# Reading an antibody interface with a Paenibacillus protein

Our starting design is an antibody Fv modelled against a largely helical patch of its target, a predicted transcriptional regulator from Paenibacillus, or possibly one domain of it.

Target: MGMTVIKTMGELIQDTRRALDITLTQLSEMSGIPKGTISKIEKGDVKRPEFETIRPLAMVLKIPLETLIDYYIETGLLINQQNTI

Starting design: VH: QVQLQQSGPRLVRPSQTLSLTCAISGDSVSNGKVTWSWIRQSPSRGLEWLGRTLIVYFVRNDYAVSVKSRITVNPDTSRNQFTLQLNSVTPEDTALYYCARASPPDPDSGRNVFDYWGQGTLVTVSS VL: QSALTQPASVSGSPGQSITISCTGTSSDILSSDLVNWYQQHPDKAPKVLLYEVSKRPSGVSSRFSGSKSGNTASLTISGLQAEDQADYHCSSSLDISTLVFGGGTKLTVL

Predicted structure:
């Protein structure tokens, strides 16, 4: 891992979208996910978004599937063995 | 204060690779809230965005269609810099090359602007 | 050729208002509010004037204003001053992965 701090899924999506200068409207149109749903996911209001909702967002943003899978792994032991704090 | 310092050769022969480096101080190339771009300027084409790199848990690169087959932009986190490699250059690639950071102008903006630029490197491609 | 077309030059006298246009070659290019404007004095890097069509960063004079109608964005400079003599560039997203600049406009203050 090149990073020492694990961001939330919402932070990953929002930071990627904003860095690429992509609006919520553009991401909604390209992904087929409602704009309000994307906003809630980015804010962390959706504690565990369904993978079928996240996958289209990640495809538009070109977020690697490996990165998404790392987020869905909740076992701190596996992740902590690979990361340092 | 963010500063971008460019380095690299100013004369490149046709068919060779143009290589430039942009060293960053006052920010990190791995800052996931910004992107790092190469932009060139010539009298005939004006400003021309070439490509960018950003790091958000992963490295993402985007390139302009006009140069996509010849360009590579690489971040280097250990040296806090990013590089441009443009292969197979021709005299049409003669230009003033800039590196630049794109960042939101306010905390709530979903838009980015090029707020810090390198000093520029005039690269001449000549036989 | 750029996907954004600007007039090559415009001129005005001190105190006048002038407008610089930026027109997309396709309606999709300027269908969003992602248009930025940059001012560039000779031998210097560009400096942002406006973002999101009409928003001014801190420190930019209110003499600079922007608008968009259909596929054309406009930069208006009111109360023209000698130091406004510079090149002006518009930019926008070409798509979600790429950016484009207009060809640039040289403003001459007579």

Binder residues are marked HC (heavy chain) or LC (light chain), and unmarked residues belong to the target. Numbering runs sequentially along each chain.

The heavy chain makes most of the contacts. In its first loop, HC K33 forms a salt bridge with D15. In the second, HC L54 rests against A19 and L20, and HC F58 against I63 and P64. The third hydrogen-bonds to R18, A19 and D21. From the light chain's third loop, LC I96 reaches I22, M30 and V60.

All structures and outcomes here come from a prediction model, and real binding may differ. Each candidate is built on the incumbent, the best design so far, and compared with it.

## Candidate 1

Q: HC P104, in the third loop, has no stable target contact, while LC I96 touches I22, M30 and V60. What follows from HC P to Q at position 104 with LC I to V at position 96?

A: The candidate scores below the incumbent. The model cannot place it reliably, so contacts offer no explanation.

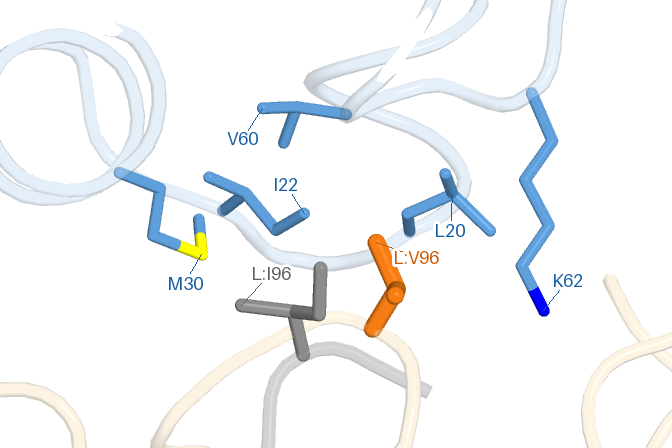
LC I to V at position 96 near target I22, M30 and V60, with the old side chain gray, the new one orange and target residues blue. Here and below, any dashes link polar atoms that lie close in one sampled model; the text counts only contacts that most of the models share.

## Candidate 2

Q: HC G110, also in the third loop, only grazes R18 and D21. What do you expect from G to E at position 110?

A: The modelled interaction gets much stronger, and this becomes the incumbent. The glutamate forms a salt bridge with R17 and lies against T23. HC P104 and HC D106 now reach R18, and HC R52 bonds to the L20 backbone. An acid meeting a basic target residue plausibly anchors the loop.

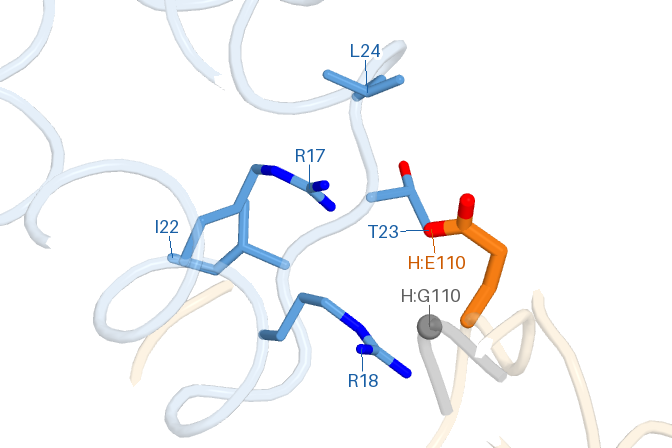
HC G to E at position 110, with target R17, R18 and T23.

## Candidate 3

Q: HC L54 covers A19 and L20, and HC P104 now leans on R18. How about HC L to I at position 54 with HC P to E at position 104?

A: The pair is predicted to be very harmful. HC E104 makes a salt bridge with R18, but HC I54 loses L20, and hydrogen bonds from HC D106 to R18 and HC N112 to A19 disappear. The new charge pair apparently cannot repay poorer packing or a looser loop.

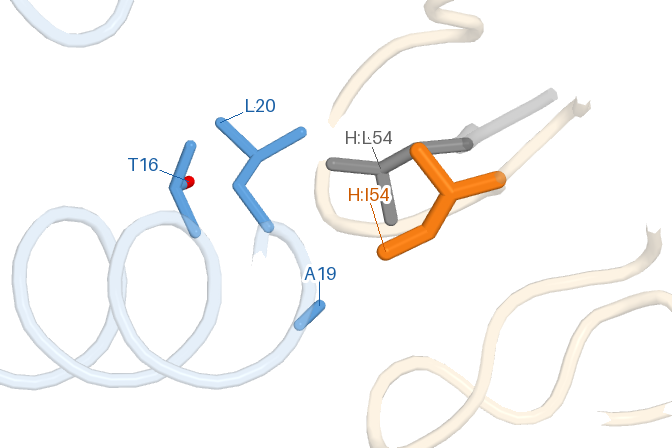
HC L to I at position 54, with target T16, A19 and L20.

## Candidate 4

Q: HC R111 holds D21 through packing, a salt bridge and a bond to its backbone. What does R to G at position 111 do?

A: It is predicted to be harmless, and the incumbent stays. Glycine hardly reaches D21, but HC N112 gains a hydrogen bond to it and LC L34 settles against it. These neighbours may compensate.

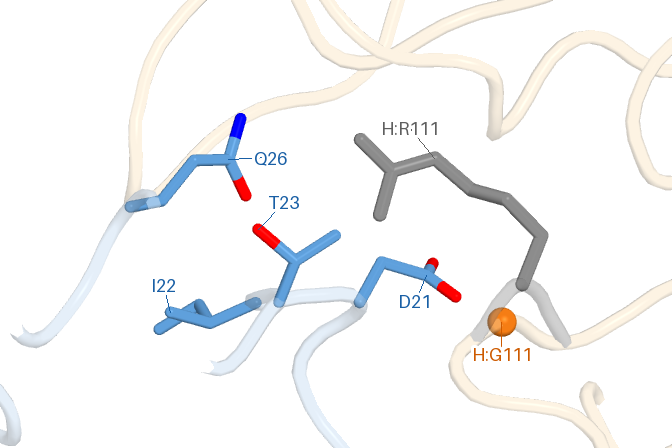
HC R to G at position 111, with target D21, T23 and Q26.

## Candidate 5

Q: HC R60, in the second loop, touches L20, bonds to the L61 backbone and lies against the likewise positive K62. What happens with R to L at position 60?

A: The candidate scores level with the incumbent and is set aside. Leucine still meets L20 and K62, while LC S93 gains contacts with D21 and Q26. Relief from charge repulsion may offset the lost hydrogen bond.

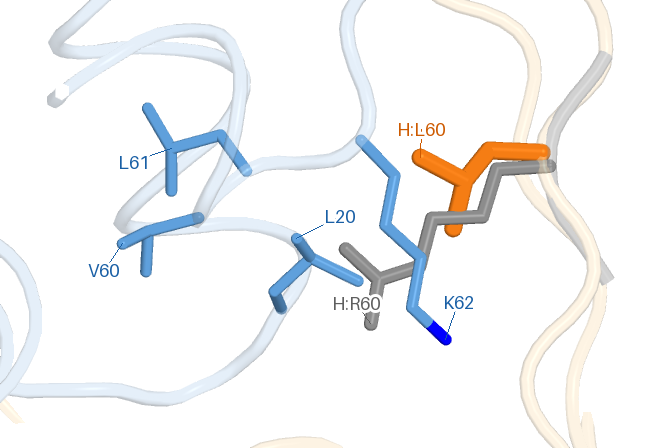
HC R to L at position 60, with target L20, L61 and K62.

## Candidate 6

Q: HC G32, in the first loop, brushes D15 and A19, and HC P104 rests on R18. What of HC G to T at position 32 with HC P to E at position 104?

A: This scores far below the incumbent, with no dependable pose to inspect. Every candidate so far that replaces HC P104 has fallen behind. Proline may shape the loop, though it has not been changed alone.

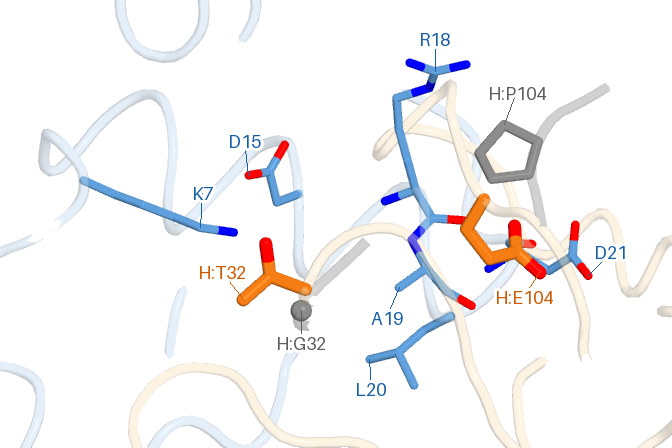
HC G to T at position 32 and P to E at position 104, laid onto the earlier pose near target D15, R18 and A19.

## Candidate 7

Q: HC F58 sits against I63 and P64, while HC R60 engages L20, L61 and K62. Where do HC F to G at position 58 and HC R to Y at position 60 leave us?

A: The modelled interaction is about as strong as before, so the incumbent remains. HC G58 loses its hold, but HC Y60 lies along K62 and bonds to its backbone. HC Y57 picks up P64 and T67, perhaps standing in for the missing ring.

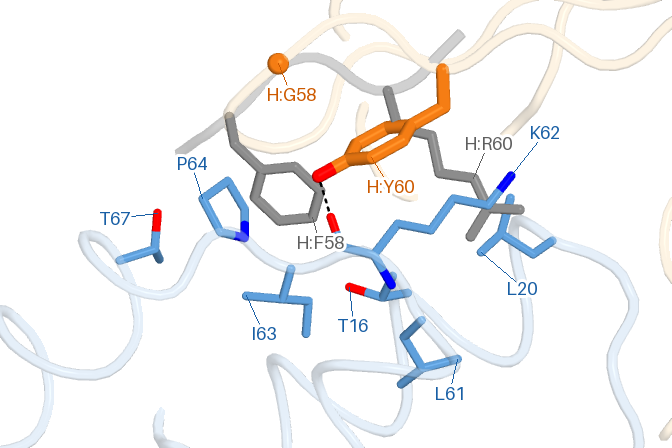
HC F to G at position 58 and R to Y at position 60, with target K62, I63 and P64.

## Candidate 8

Q: HC L54 touches A19 and L20, and HC Y57 currently meets T4, I6 and Y71. How do HC L to F at position 54 and HC Y to G at position 57 fare?

A: Together they are predicted to be helpful, and both are carried forward. HC F54 keeps A19 and L20, while HC G57 only skims the target. HC V56 gains D15 and HC F58 gains L12. Redistributing bulk may seat the loop better on the helix, but neither mutation can be credited alone.

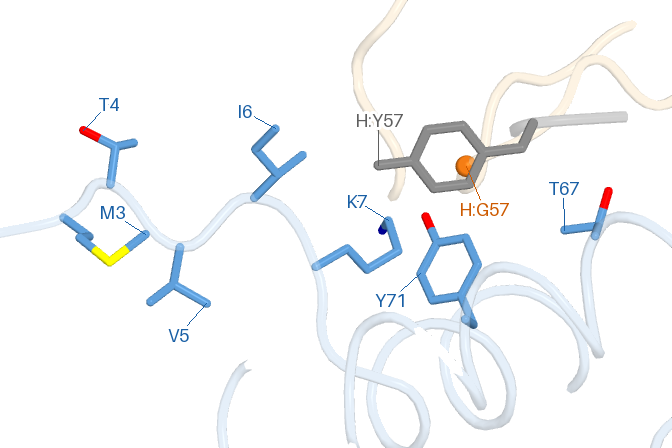
HC Y to G at position 57, with target T4, I6, K7 and Y71.

## Candidate 9

Q: HC V56 now rests on D15, and LC S93, in the third light loop, grazes D21. What about HC V to T at position 56 with LC S to P at position 93?

A: The candidate scores above the incumbent and replaces it. HC T56 keeps D15, adds packing and a hydrogen bond with T16, and bonds to K7 through its backbone. LC P93 remains peripheral. Threonine offers valine's shape with a hydroxyl, which seems to suit this polar spot, although the proline may also contribute.

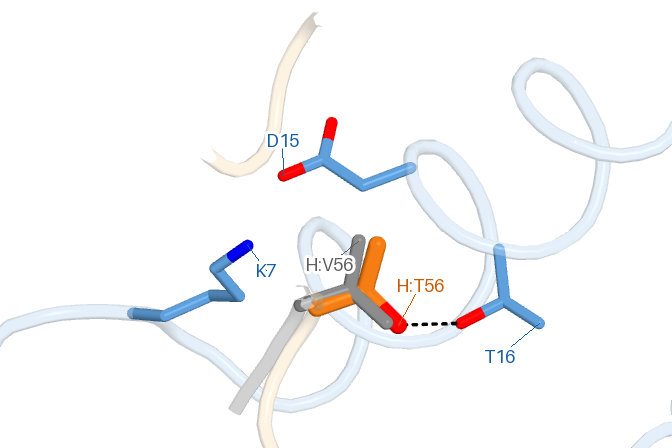
HC V to T at position 56, with target K7, D15 and T16.

## Candidate 10

Q: HC G32 lightly touches K7 and D15, and the HC S109 backbone bonds to R18. What comes of HC G to A at position 32 with HC S to D at position 109?

A: The modelled interaction gets much weaker. The pose moves, HC A32 makes no lasting contact, and HC D109 loses the R18 bond. HC E110 and LC L34 both leave T23. An aspartate in this already acidic loop may disturb its shape, though the alanine could share the blame.

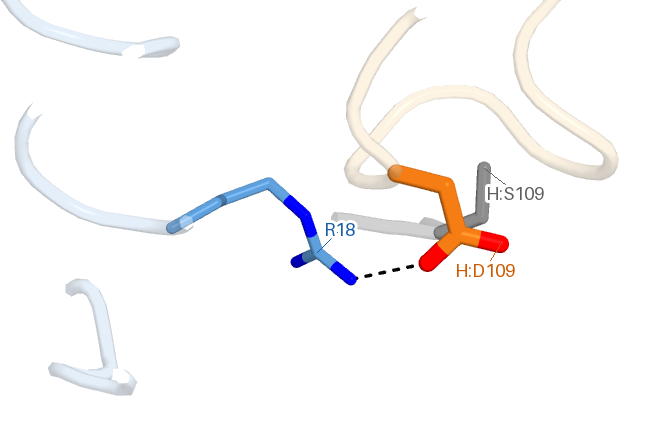
HC S to D at position 109 beside target R18, with the old binder laid onto the new pose.

## Candidate 11

Q: HC R111 pairs with D21, while HC N112 hydrogen-bonds to D21 and the R18 backbone. What if we make HC R to Y at position 111 and HC N to Y at position 112?

A: The result scores far below the incumbent. HC Y111 finds T23 and HC Y112 finds R18 and A19, but the side-chain salt bridge and hydrogen bonds vanish, as does the HC P107 bond to R18. Since removing HC R111 was tolerated earlier, added bulk or the loss of asparagine seems the likelier cause.

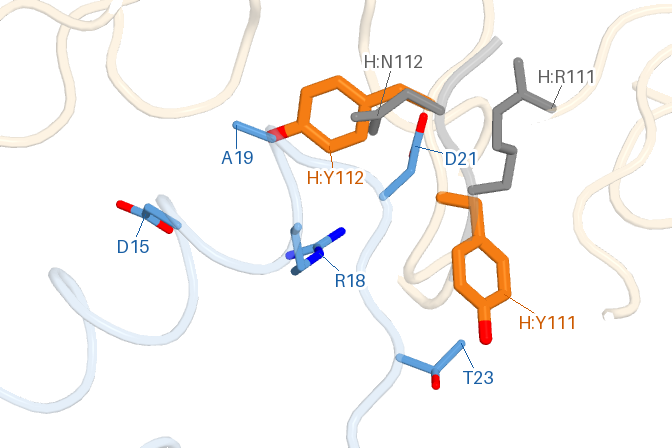
HC R to Y at position 111 and N to Y at position 112, with target R18, A19, D21 and T23.

## Candidate 12

Q: HC T35, in the first loop, touches A19, and HC T56 engages K7, D15 and T16. How would you rank HC T to A at position 35 with HC T to Y at position 56?

A: The combination is predicted to be very harmful. No reliable pose emerges, leaving the cause uncertain. Tyrosine may be too large for the threonine's site, or alanine too small to support A19.

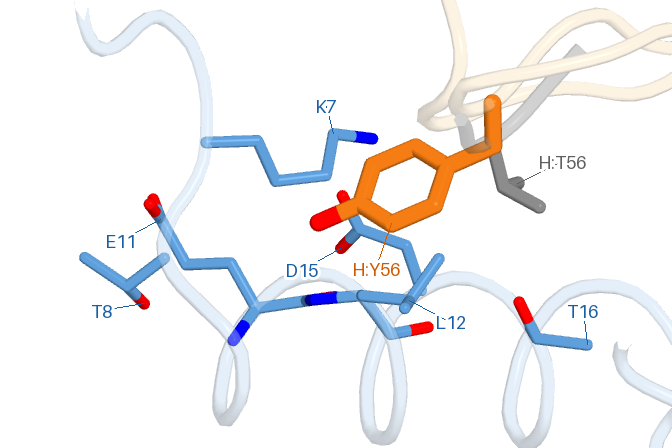
HC T to Y at position 56, laid onto the earlier pose near target K7, D15 and T16.

## Candidate 13

Q: HC G32 skims K7 and D15, and LC I96 rests on I22. What is the effect of HC G to S at position 32 with LC I to A at position 96?

A: The modelled interaction is essentially unchanged, and neither mutation is kept. HC S32 hydrogen-bonds to K7 and D15, while LC A96 scarcely reaches L20 and I22. A gain could be cancelling a loss, or both could matter little.

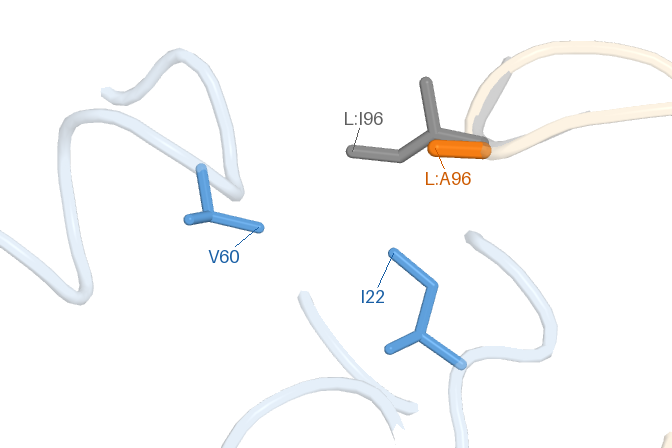
LC I to A at position 96, with target I22 and V60.

## Candidate 14

Q: With HC G32 again just brushing K7 and D15, what does G to S at position 32 do alone?

A: It scores about even with the incumbent, which stays. The same hydrogen bonds form, perhaps only replacing bonds to water. This suggests that the alanine at LC position 96 also costs little.

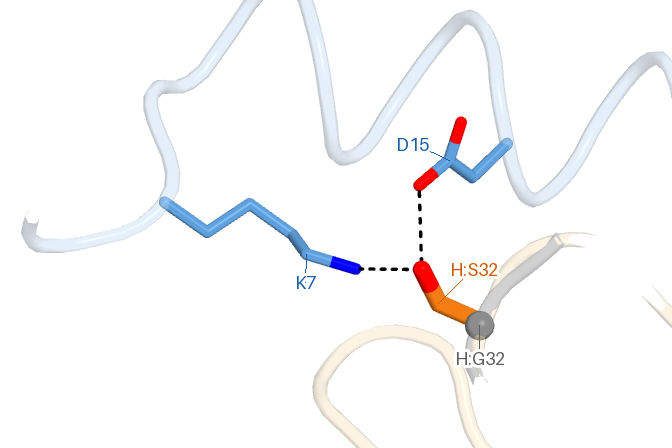
HC G to S at position 32, with target K7 and D15.

## Candidate 15

Q: HC G57 grazes L12, T67 and Y71, while HC R60 touches L20 and bonds to the L61 backbone. What follows from HC G to H at position 57 with HC R to G at position 60?

A: The modelled interaction gets weaker. Histidine adds no firm contact and HC G60 loses the target, although HC R52 gains a salt bridge with D21. Leucine and tyrosine were tolerated at HC position 60, so it may need a substantial side chain, but the histidine's effect is not isolated.

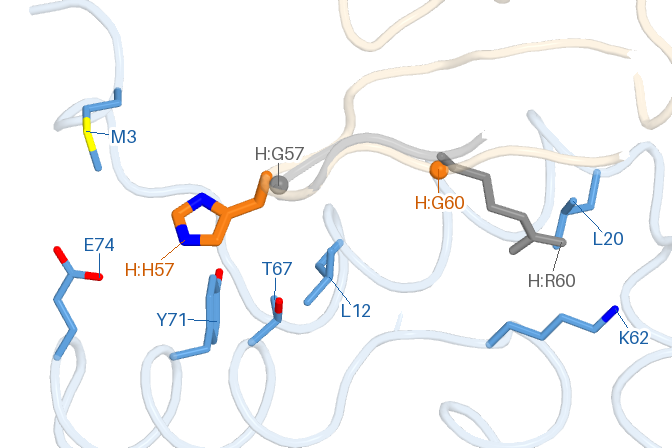
HC G to H at position 57 and R to G at position 60, with target L12, L20, T67 and Y71.

## Candidate 16

Q: HC S109 bonds to R18 through its backbone, and LC I96 contacts I22. What happens with HC S to D at position 109 and LC I to P at position 96?

A: This candidate scores far below the incumbent. The binder changes position, and neither new residue holds the target. Both candidates carrying HC D109 shift and fare badly, which casts suspicion on the aspartate, though proline could also distort the light loop.

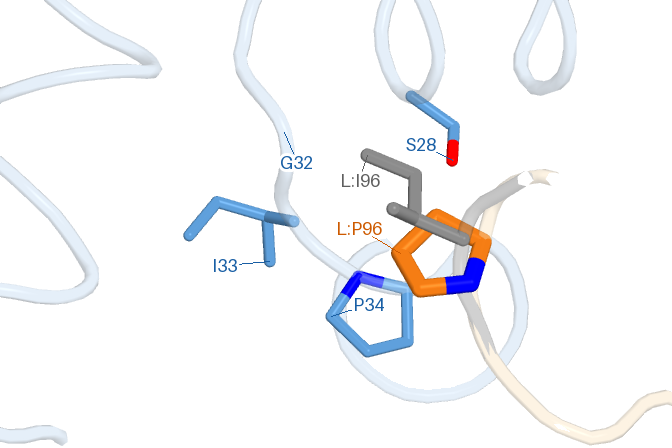
LC I to P at position 96 near target S28, I33 and P34, with the old binder laid onto the new pose.

## What this target wants from a binder

The best design is candidate 9, which scores far above the start. It carries HC F54, HC T56, HC G57, HC E110 and LC P93.

Final design: VH: QVQLQQSGPRLVRPSQTLSLTCAISGDSVSNGKVTWSWIRQSPSRGLEWLGRTFITGFVRNDYAVSVKSRITVNPDTSRNQFTLQLNSVTPEDTALYYCARASPPDPDSERNVFDYWGQGTLVTVSS VL: QSALTQPASVSGSPGQSITISCTGTSSDILSSDLVNWYQQHPDKAPKVLLYEVSKRPSGVSSRFSGSKSGNTASLTISGLQAEDQADYHCSSPLDISTLVFGGGTKLTVL

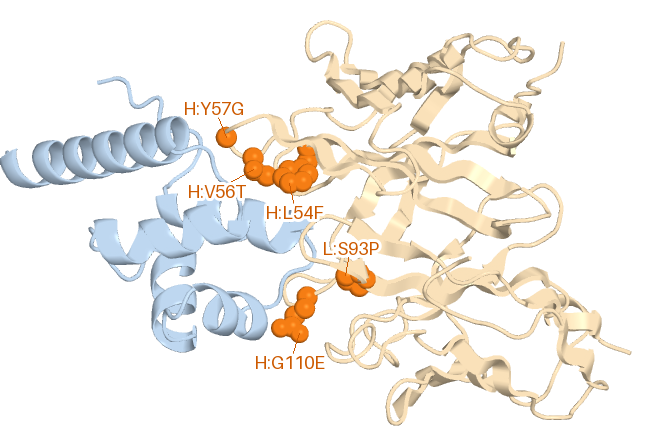
The final complex, with the target pale blue, the binder pale orange and side chains that differ from the start as orange spheres.

The predictions favor a polar third heavy loop around R18, D21 and T23. Glutamate at HC position 110 is the only gain isolated to one mutation, although the final model keeps its T23 contact without the R17 salt bridge. Beside it, the HC P107 and HC S109 backbones hold R18, and HC N112 links R18 to D21.

In the second heavy loop, they favor hydrophobic cover for A19 and L20 from HC F54, a small hydroxyl-bearing HC T56 beside T16, little bulk at HC position 57 and a sizeable side chain at HC position 60. These preferences rest mostly on paired mutations. HC F58 spreads across L12, T16, I63, P64 and T67, while in the first loop HC K33 answers the charge of D15.

The predictions argue against aspartate at HC position 109, tyrosines at HC positions 56, 111 and 112, and replacing HC P104, again on paired evidence. They also show that a new hydrogen bond or salt bridge need not strengthen the modelled interaction, so judge each by what happens to the contacts around it.